# Fitting a minibinder to a helical face of an Hpt domain

The surface covered by this binder is mostly helical, with a hydrophobic patch of methionine, isoleucine, leucine and valine bordered by charged and polar side chains. It belongs to an Hpt domain protein from Bacillota.

Target sequence: MADVKIIMETYGVNYALTMERFMRQEKMYVRILGMLFKDESLGDLRQALQAKNLDGAFQAAHTLKGVSGNLGLTPLYEAVCDIVEPLRHGEKRSDYPAMLEKIEEEFAKVRQMHEELTACQL

Starting minibinder, 66 residues: SRRRREGLSREEREREMRRLIRHAIEVIREFVDNPELIRWQIEFALEELDPEYIEEFRRALREALQ

This is the structural model for those sequences.
Amino acid sequence: MADVKIIMETYGVNYALTMERFMRQEKMYVRILGMLFKDESLGDLRQALQAKNLDGAFQAAHTLKGVSGNLGLTPLYEAVCDIVEPLRHGEKRSDYPAMLEKIEEEFAKVRQMHEELTACQL
Amino acid sequence: SRRRREGLSREEREREMRRLIRHAIEVIREFVDNPELIRWQIEFALEELDPEYIEEFRRALREALQ
């Protein structure tokens, strides 16, 4: 069974920096990470983009950026950063669907990581 | 929890609960501009604390969030 550090680093998470934020409490980190999957921000982003609601999309993306950054989810964080800035400025862009697709891809990888972490902690 | 069933003394349990409170507050201070993470950390703490320590946690939380 792989350990928490190996699992996190395989998914692109800087283990040392992230765990320092969580007082080196791996159980705490894994449980809080699991709450991301109950969060509505990704669904809100999808719905807002479908509705051409750029202000709503910005708010959802901004929330997801903060959460992903503090949880150390670098690939997801970077994908979210790519959409946040044009949304902040109200830009009408044809590539928002592609940006969302990348965000959803990275989010699914985080979900897989969390499943592995949960199994490791049992 | 399992530690309680394994015979932790009252003093050991007390130290465990207060350590949990301290760590939770320290993490919350790292997330002061992130209300979602603060809420999730609070949920974790409330799930892990024995009921008699919940009010102590709430007092510490109010102080940390001002």
């Amino acid at each position: 069974m792989a350990d928490v550090k190996i699992i996190m680093e395989t998914y692109g998470v800087n283990y040392a920096l992230t765990m320092e934020r969580f007082m080196r409490q791996e159980k705490m980190y894994v449980r809080i990470l699991g709450m991301l999957f109950k969060d509505e921000s990704l669904g809100d982003l999808r719905q807002a983009l479908q509705a051409k609601n750029l202000d709503g999309a910005f708010q959802a993306a901004h929330t997801l950026k903060g959460v992903s950054g503090n949880l150390g989810l670098t690939p997801l964080y970077e994908a979210v950063c790519d959409i946040v800035e044009p949304l902040r400025h109200g830009e009408k862009r044809s590539d928002y669907p592609a940006m969302l697709e990348k965000i959803e891809e990275e989010f699914a990888k985080v979900r897989q990581m969390h499943e592995e972490l949960t199994a490791c902690q049992l | 929890s399992r530690r309680r069933r394994e015979g932790l003394s009252r003093e050991e349990r007390e130290r465990e609960m207060r350590r949990l409170i301290r760590h939770a507050i320290e993490v919350i201070r790292e997330f002061v501009d992130n209300p979602e993470l603060i809420r999730w950390q609070i949920e974790f703490a409330l799930e892990e604390l024995d009921p008699e320590y919940i009010e102590e946690f709430r007092r510490a939380l109010r102080e940390a969030l001002q």

All structures and binding outcomes here were computed, and none came from an experiment. Each variant was made from the running best and compared with it, beginning with the starting design, which could not be placed reliably on the target.

## 1. E47K

E47K was predicted to impair binding. It reversed a charge on the binder's second helix, but neither version settled convincingly on the target, so no contact could explain the loss.

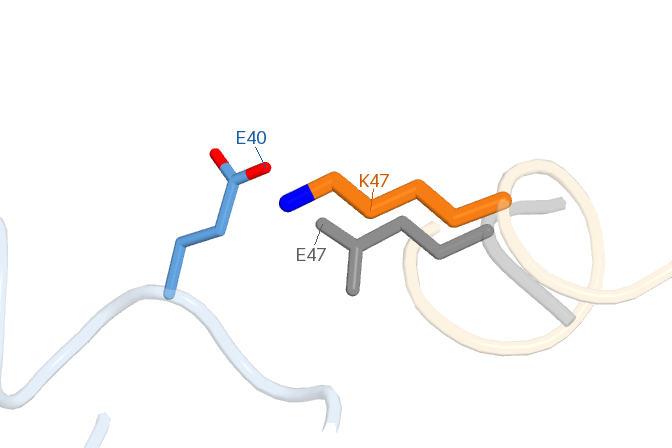
E47K near target Glu40, with the old binder laid onto the new pose, the old side chain gray, the new one orange and target residues blue. These views use one predicted model apiece and draw its polar contacts as dashes; the description keeps to bonds found in a majority of the models.

## 2. W40L

Predicted binding was reduced by W40L. Leucine offers less hydrophobic surface than tryptophan, which may have mattered on helix 2, although the binder's placement remained too uncertain to say.

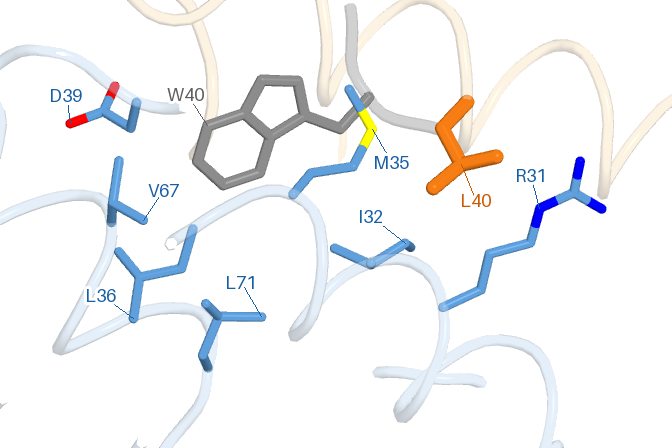
W40L with target residues including Ile32, Met35, Leu36 and Val67.

## 3. W40P+F44D

W40P+F44D was computed to be unfavorable. Helix 2 exchanged two aromatic rings for a helix-breaking proline and a charged aspartate. Either could have hurt, and there was no dependable interface to inspect.

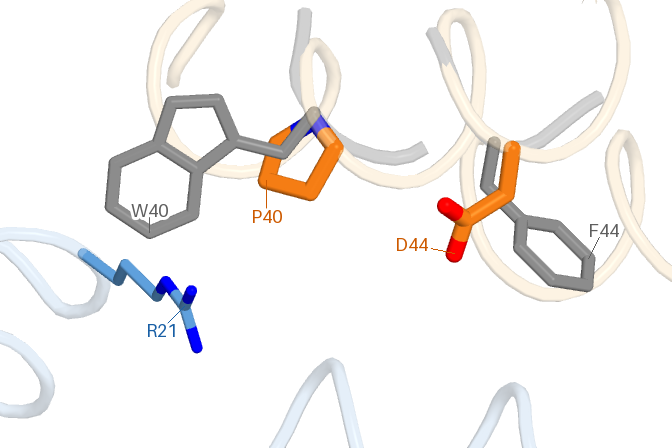
W40P+F44D near target Arg21, with the old binder laid onto the new pose.

## 4. E26L+E47M

The E26L+E47M variant was expected to be a weaker binder, so the starting design stayed the running best. Making an acidic position hydrophobic on each helix left the docking unresolved and the loss unexplained.

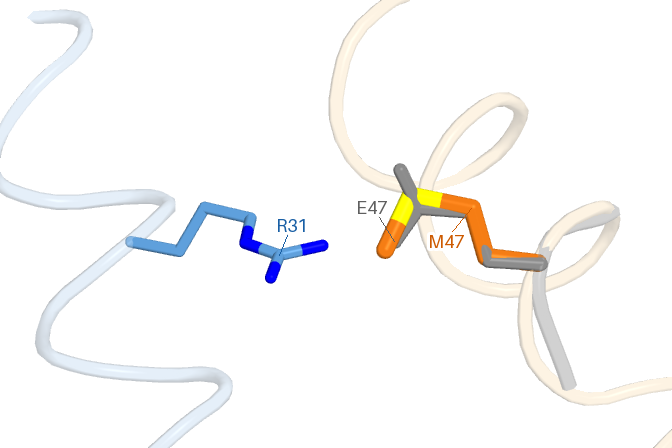
E47M beside target Arg31, with the old binder superposed on the new pose.

## 5. Q41T

Q41T brought a large predicted gain and became the running best. The binder now took a well-defined position, with Thr41 of helix 2 against target Ile32. Threonine is short and carries a methyl group, so it probably fitted a hydrophobic spot that could not accommodate glutamine's longer, polar side chain.

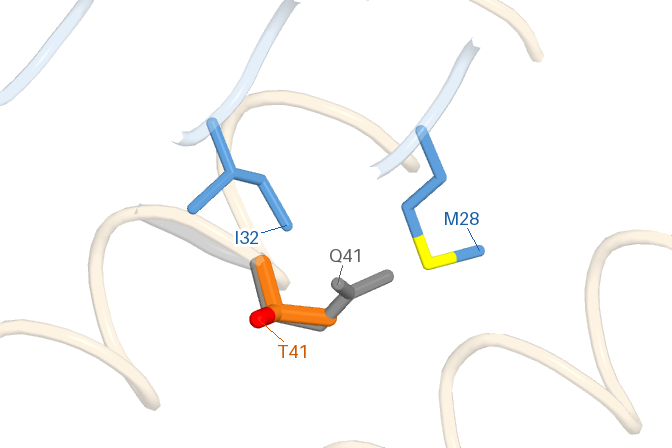
Q41T with target Met28 and Ile32.

## 6. E30R+F44Y

E30R+F44Y was predicted to improve binding, and both mutations joined Q41T in the running best. On helix 1, binder Glu30 had rested against target Arg21. Arginine kept that contact and added a hydrogen bond to the backbone of target Glu20. Binder Tyr44 lay against target Met28 and Arg31, as phenylalanine had. The new hydrogen bond was a plausible contributor, but the mutations came together and neither could take the credit alone.

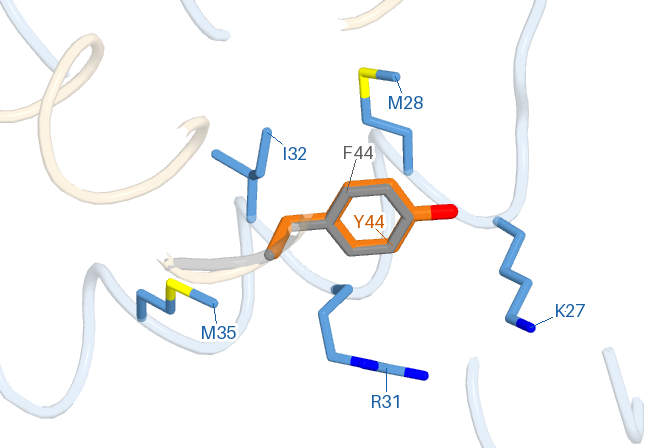
F44Y with target Lys27, Met28, Arg31, Ile32 and Met35.

## 7. R30E+E48K

With R30E+E48K, predicted binding was sharply reduced. The binder no longer had a trustworthy placement. Its Arg30 had supplied the hydrogen bond to target Glu20, and its Glu48, on helix 2, had formed salt bridges with target Lys27 and Arg31. Because an earlier variant docked well with Glu30, I suspected repulsion between the new lysine and those basic residues.

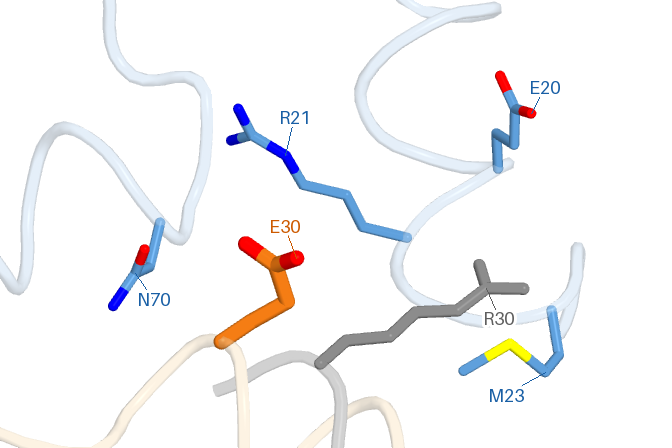
R30E with target Glu20, Arg21, Met23 and Asn70.

## 8. E36R+Y44F

E36R+Y44F left predicted binding essentially unchanged and was not kept. On helix 2, binder Arg36 retained glutamate's contacts with target Thr63 and Val67, adding salt bridges to target Asp39 and Glu40 and a hydrogen bond to target Ser41. Binder Phe44 still met target Met28 and Arg31. The extra polar contacts may have been worth little in competition with water, or may have offset the loss of the tyrosine hydroxyl.

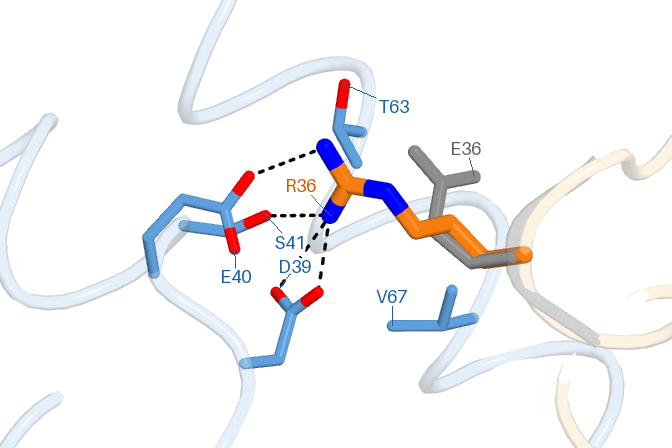
E36R with target Asp39, Glu40, Ser41, Thr63 and Val67.

## 9. E36S+E43G

E36S+E43G was computed to be about neutral, and the running best stood. Binder Ser36 only grazed target Asp39, Thr63 and Val67, while Gly43 on helix 2 gave up glutamate's contact with target Met35. Apparently neither glutamate was essential.

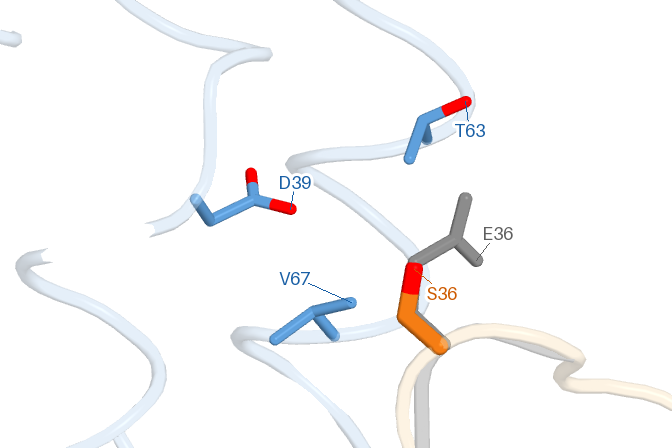
E36S with target Asp39, Thr63 and Val67.

## 10. E43K+E48H

A large predicted loss followed E43K+E48H. Binder Lys43 still lay against target Met35, but His48 merely brushed target Arg31, where glutamate had bridged to both Lys27 and Arg31. Binder Val27 also lost contact with target Met28. Since position 43 had tolerated glycine, the missing salt bridges seemed the likelier cause, though the added positive charge could have contributed.

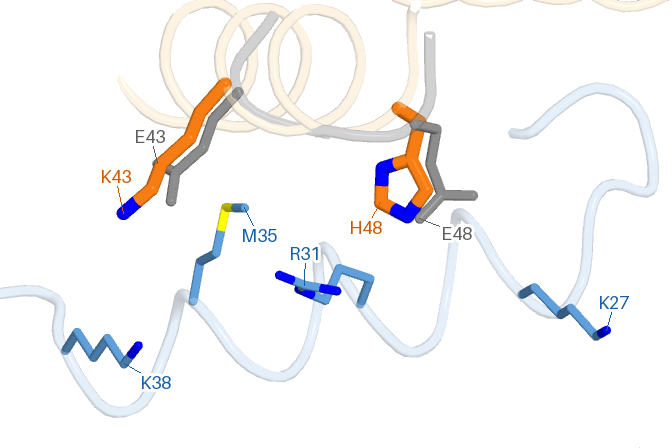
E43K+E48H with target Lys27, Arg31, Met35 and Lys38.

## 11. E26D+N34R

E26D+N34R was predicted to impair binding. Binder Asp26 kept the helix 1 contact with target Met23. In the binder's loop, Asn34 had hydrogen-bonded to the backbone of target Gly66, whereas arginine only leaned on that residue. Binder Arg30 also stopped packing against target Arg21. The shorter acid, the bulkier loop residue or both may have disturbed the fit.

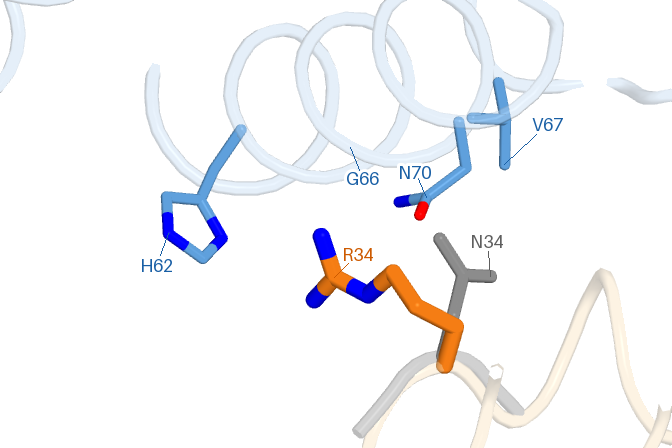
N34R with target His62, Gly66, Val67 and Asn70.

## 12. E36T

Predicted binding was about the same with E36T, which was not carried forward. Binder Thr36 touched target Val67 but no longer Thr63, further evidence that contacts from this position mattered little.

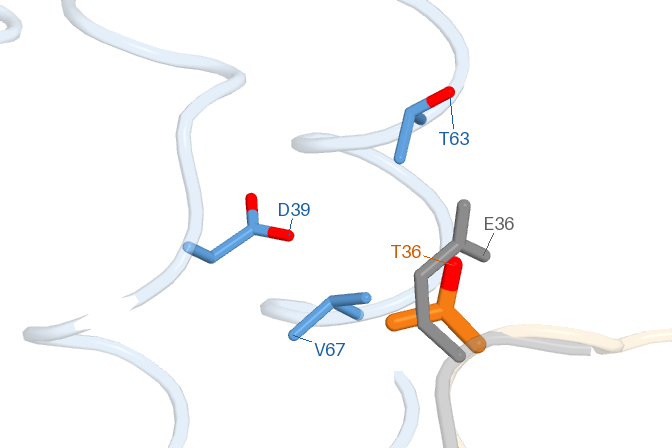
E36T with target Asp39, Thr63 and Val67.

## 13. W40F

W40F was expected to give a weaker binder. Binder Trp40 had stretched across target Ile32, Met35, Leu36, Asp39 and Val67. Phenylalanine kept all but Val67, and a new salt bridge from binder Glu43 to target Lys38 did not make up the difference. The larger indole was probably needed to span the patch from one target helix to the other.

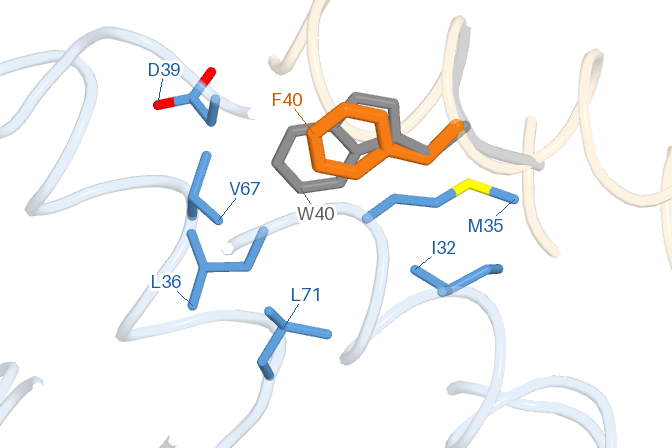
W40F with target Ile32, Met35, Leu36, Asp39, Val67 and Leu71.

## 14. N34T

N34T made no appreciable difference to predicted binding and was set aside. The binder's loop traded its hydrogen bond to the target Gly66 backbone for one to target Asn70, plus contact with target Val67. It looked like an even exchange.

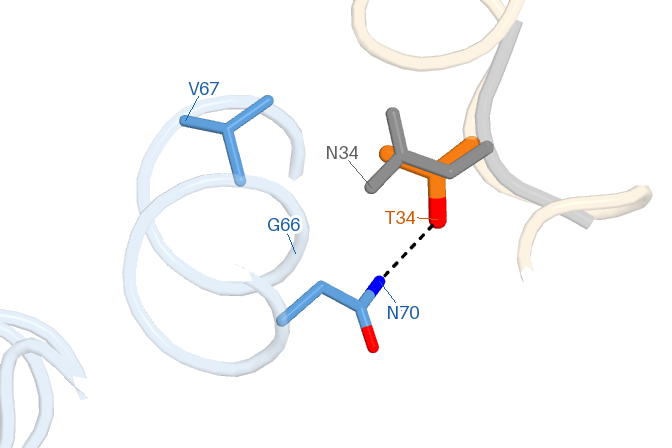
N34T with target Gly66, Val67 and Asn70.

## 15. E26F+E43Q

E26F+E43Q was computed to be unfavorable. Binder Phe26 and Gln43 met target Met23 and Met35 respectively, just as the glutamates had, so the contacts did not explain the result. Removing negative charge near a partly basic surface was one possible cause.

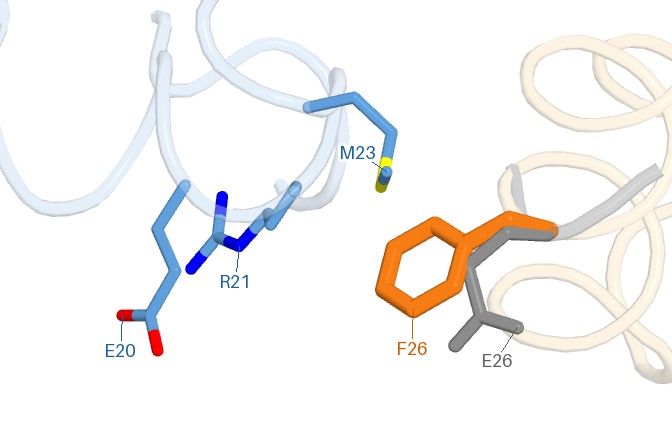
E26F with target Glu20, Arg21 and Met23.

## 16. Y44I

Y44I produced a predicted loss. Binder Ile44 kept contact with target Arg31 but left Met28 for Ile32 and Met35. Elsewhere, binder His23, Val27 and Leu37 parted from target Met23, Met28 and Leu71, respectively. In return, binder Glu26 hydrogen-bonded to target Gln25, and binder Arg30 and Glu48 gained packing against target Met23 and Arg31. This reshuffling suggested that an aromatic ring at position 44 helped seat both binder helices.

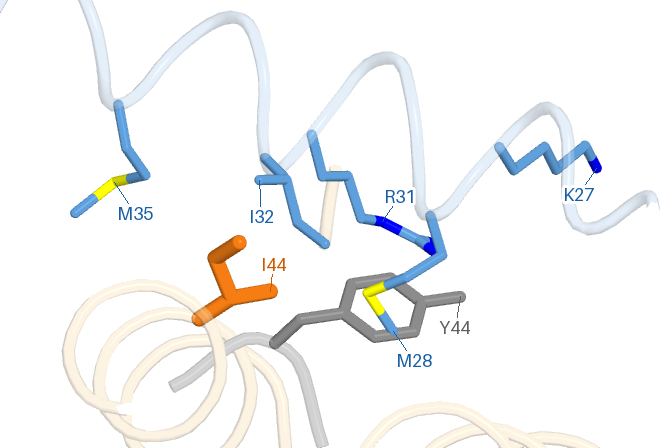
Y44I with target Lys27, Met28, Arg31, Ile32 and Met35.

## 17. N34M

With N34M, predicted binding was effectively unchanged, and the mutation was not kept. Binder Met34 lost the backbone hydrogen bond but lay along target Gly66 and Val67, so nonpolar contact seemed an adequate substitute.

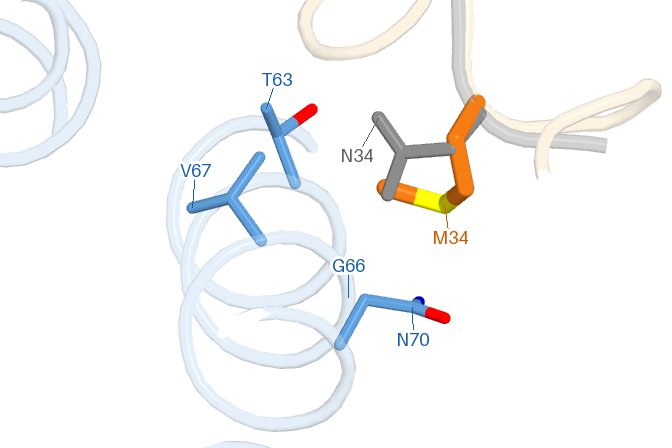
N34M with target Thr63, Gly66, Val67 and Asn70.

## 18. T41E

T41E was predicted to impair binding severely. Binder Thr41 had sat against target Ile32, and with glutamate the complex became poorly defined, as it had been with glutamine. A long polar side chain probably fitted badly here, and burying a charge would add to the cost.

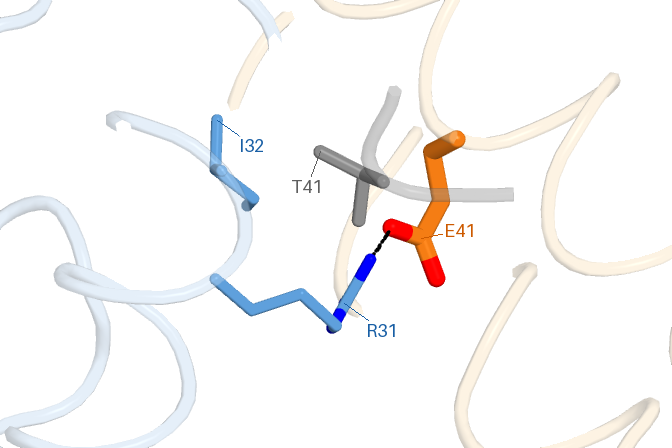
T41E with target Arg31 and Ile32.

## 19. E48D

The E48D variant was expected to be a much weaker binder. Binder Asp48 kept the salt bridge to target Arg31 but lost the one to Lys27. Aspartate has the same charge and is one methylene shorter, so reach appeared to matter as well as charge.

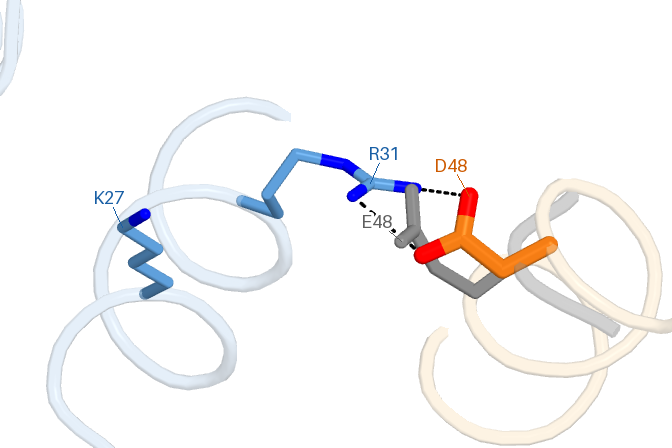
E48D with target Lys27 and Arg31.

## The resulting design

The best design overall was variant 6, carrying E30R+Q41T+F44Y relative to the start. It was predicted to bind far better, through a confidently modelled interface.

Final sequence: SRRRREGLSREEREREMRRLIRHAIEVIRRFVDNPELIRWTIEYALEELDPEYIEEFRRALREALQ

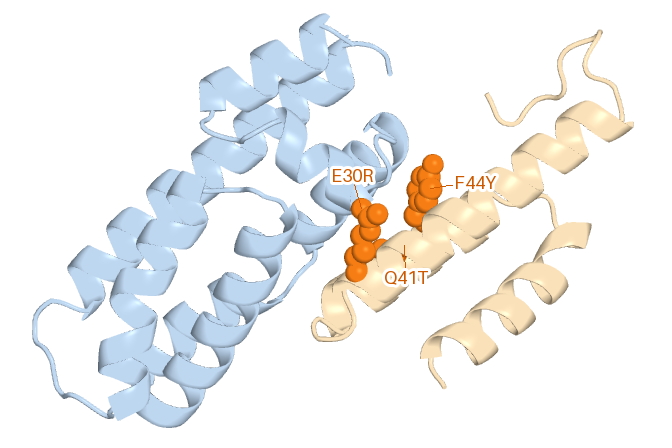
The final complex, with the target pale blue, the binder pale orange and the side chains changed by E30R+Q41T+F44Y as orange spheres.

## What this target wants from a binder

The predictions favored an interface carried mainly by binder helix 2. They preferred tryptophan at 40 to span the hydrophobic patch, a compact threonine at 41 against target Ile32, and an aromatic ring at 44 over target Met28 and Arg31. At binder position 48 they favored glutamate, long enough to reach both target Lys27 and Arg31, with binder Glu47 also pairing with that arginine.

On helix 1, binder His23, Glu26, Val27 and Phe31 covered the area around target Phe22 and Met23. Binder Arg30 reached the target backbone, although its predicted benefit appeared only together with F44Y. Binder position 36 accepted varied side chains, and loop position 34 tolerated threonine or methionine.

The predictions argued most strongly against a long polar or acidic residue at binder position 41, and against shortening or removing the acid at 48. They also disfavored a smaller side chain at 40 and a nonaromatic one at 44.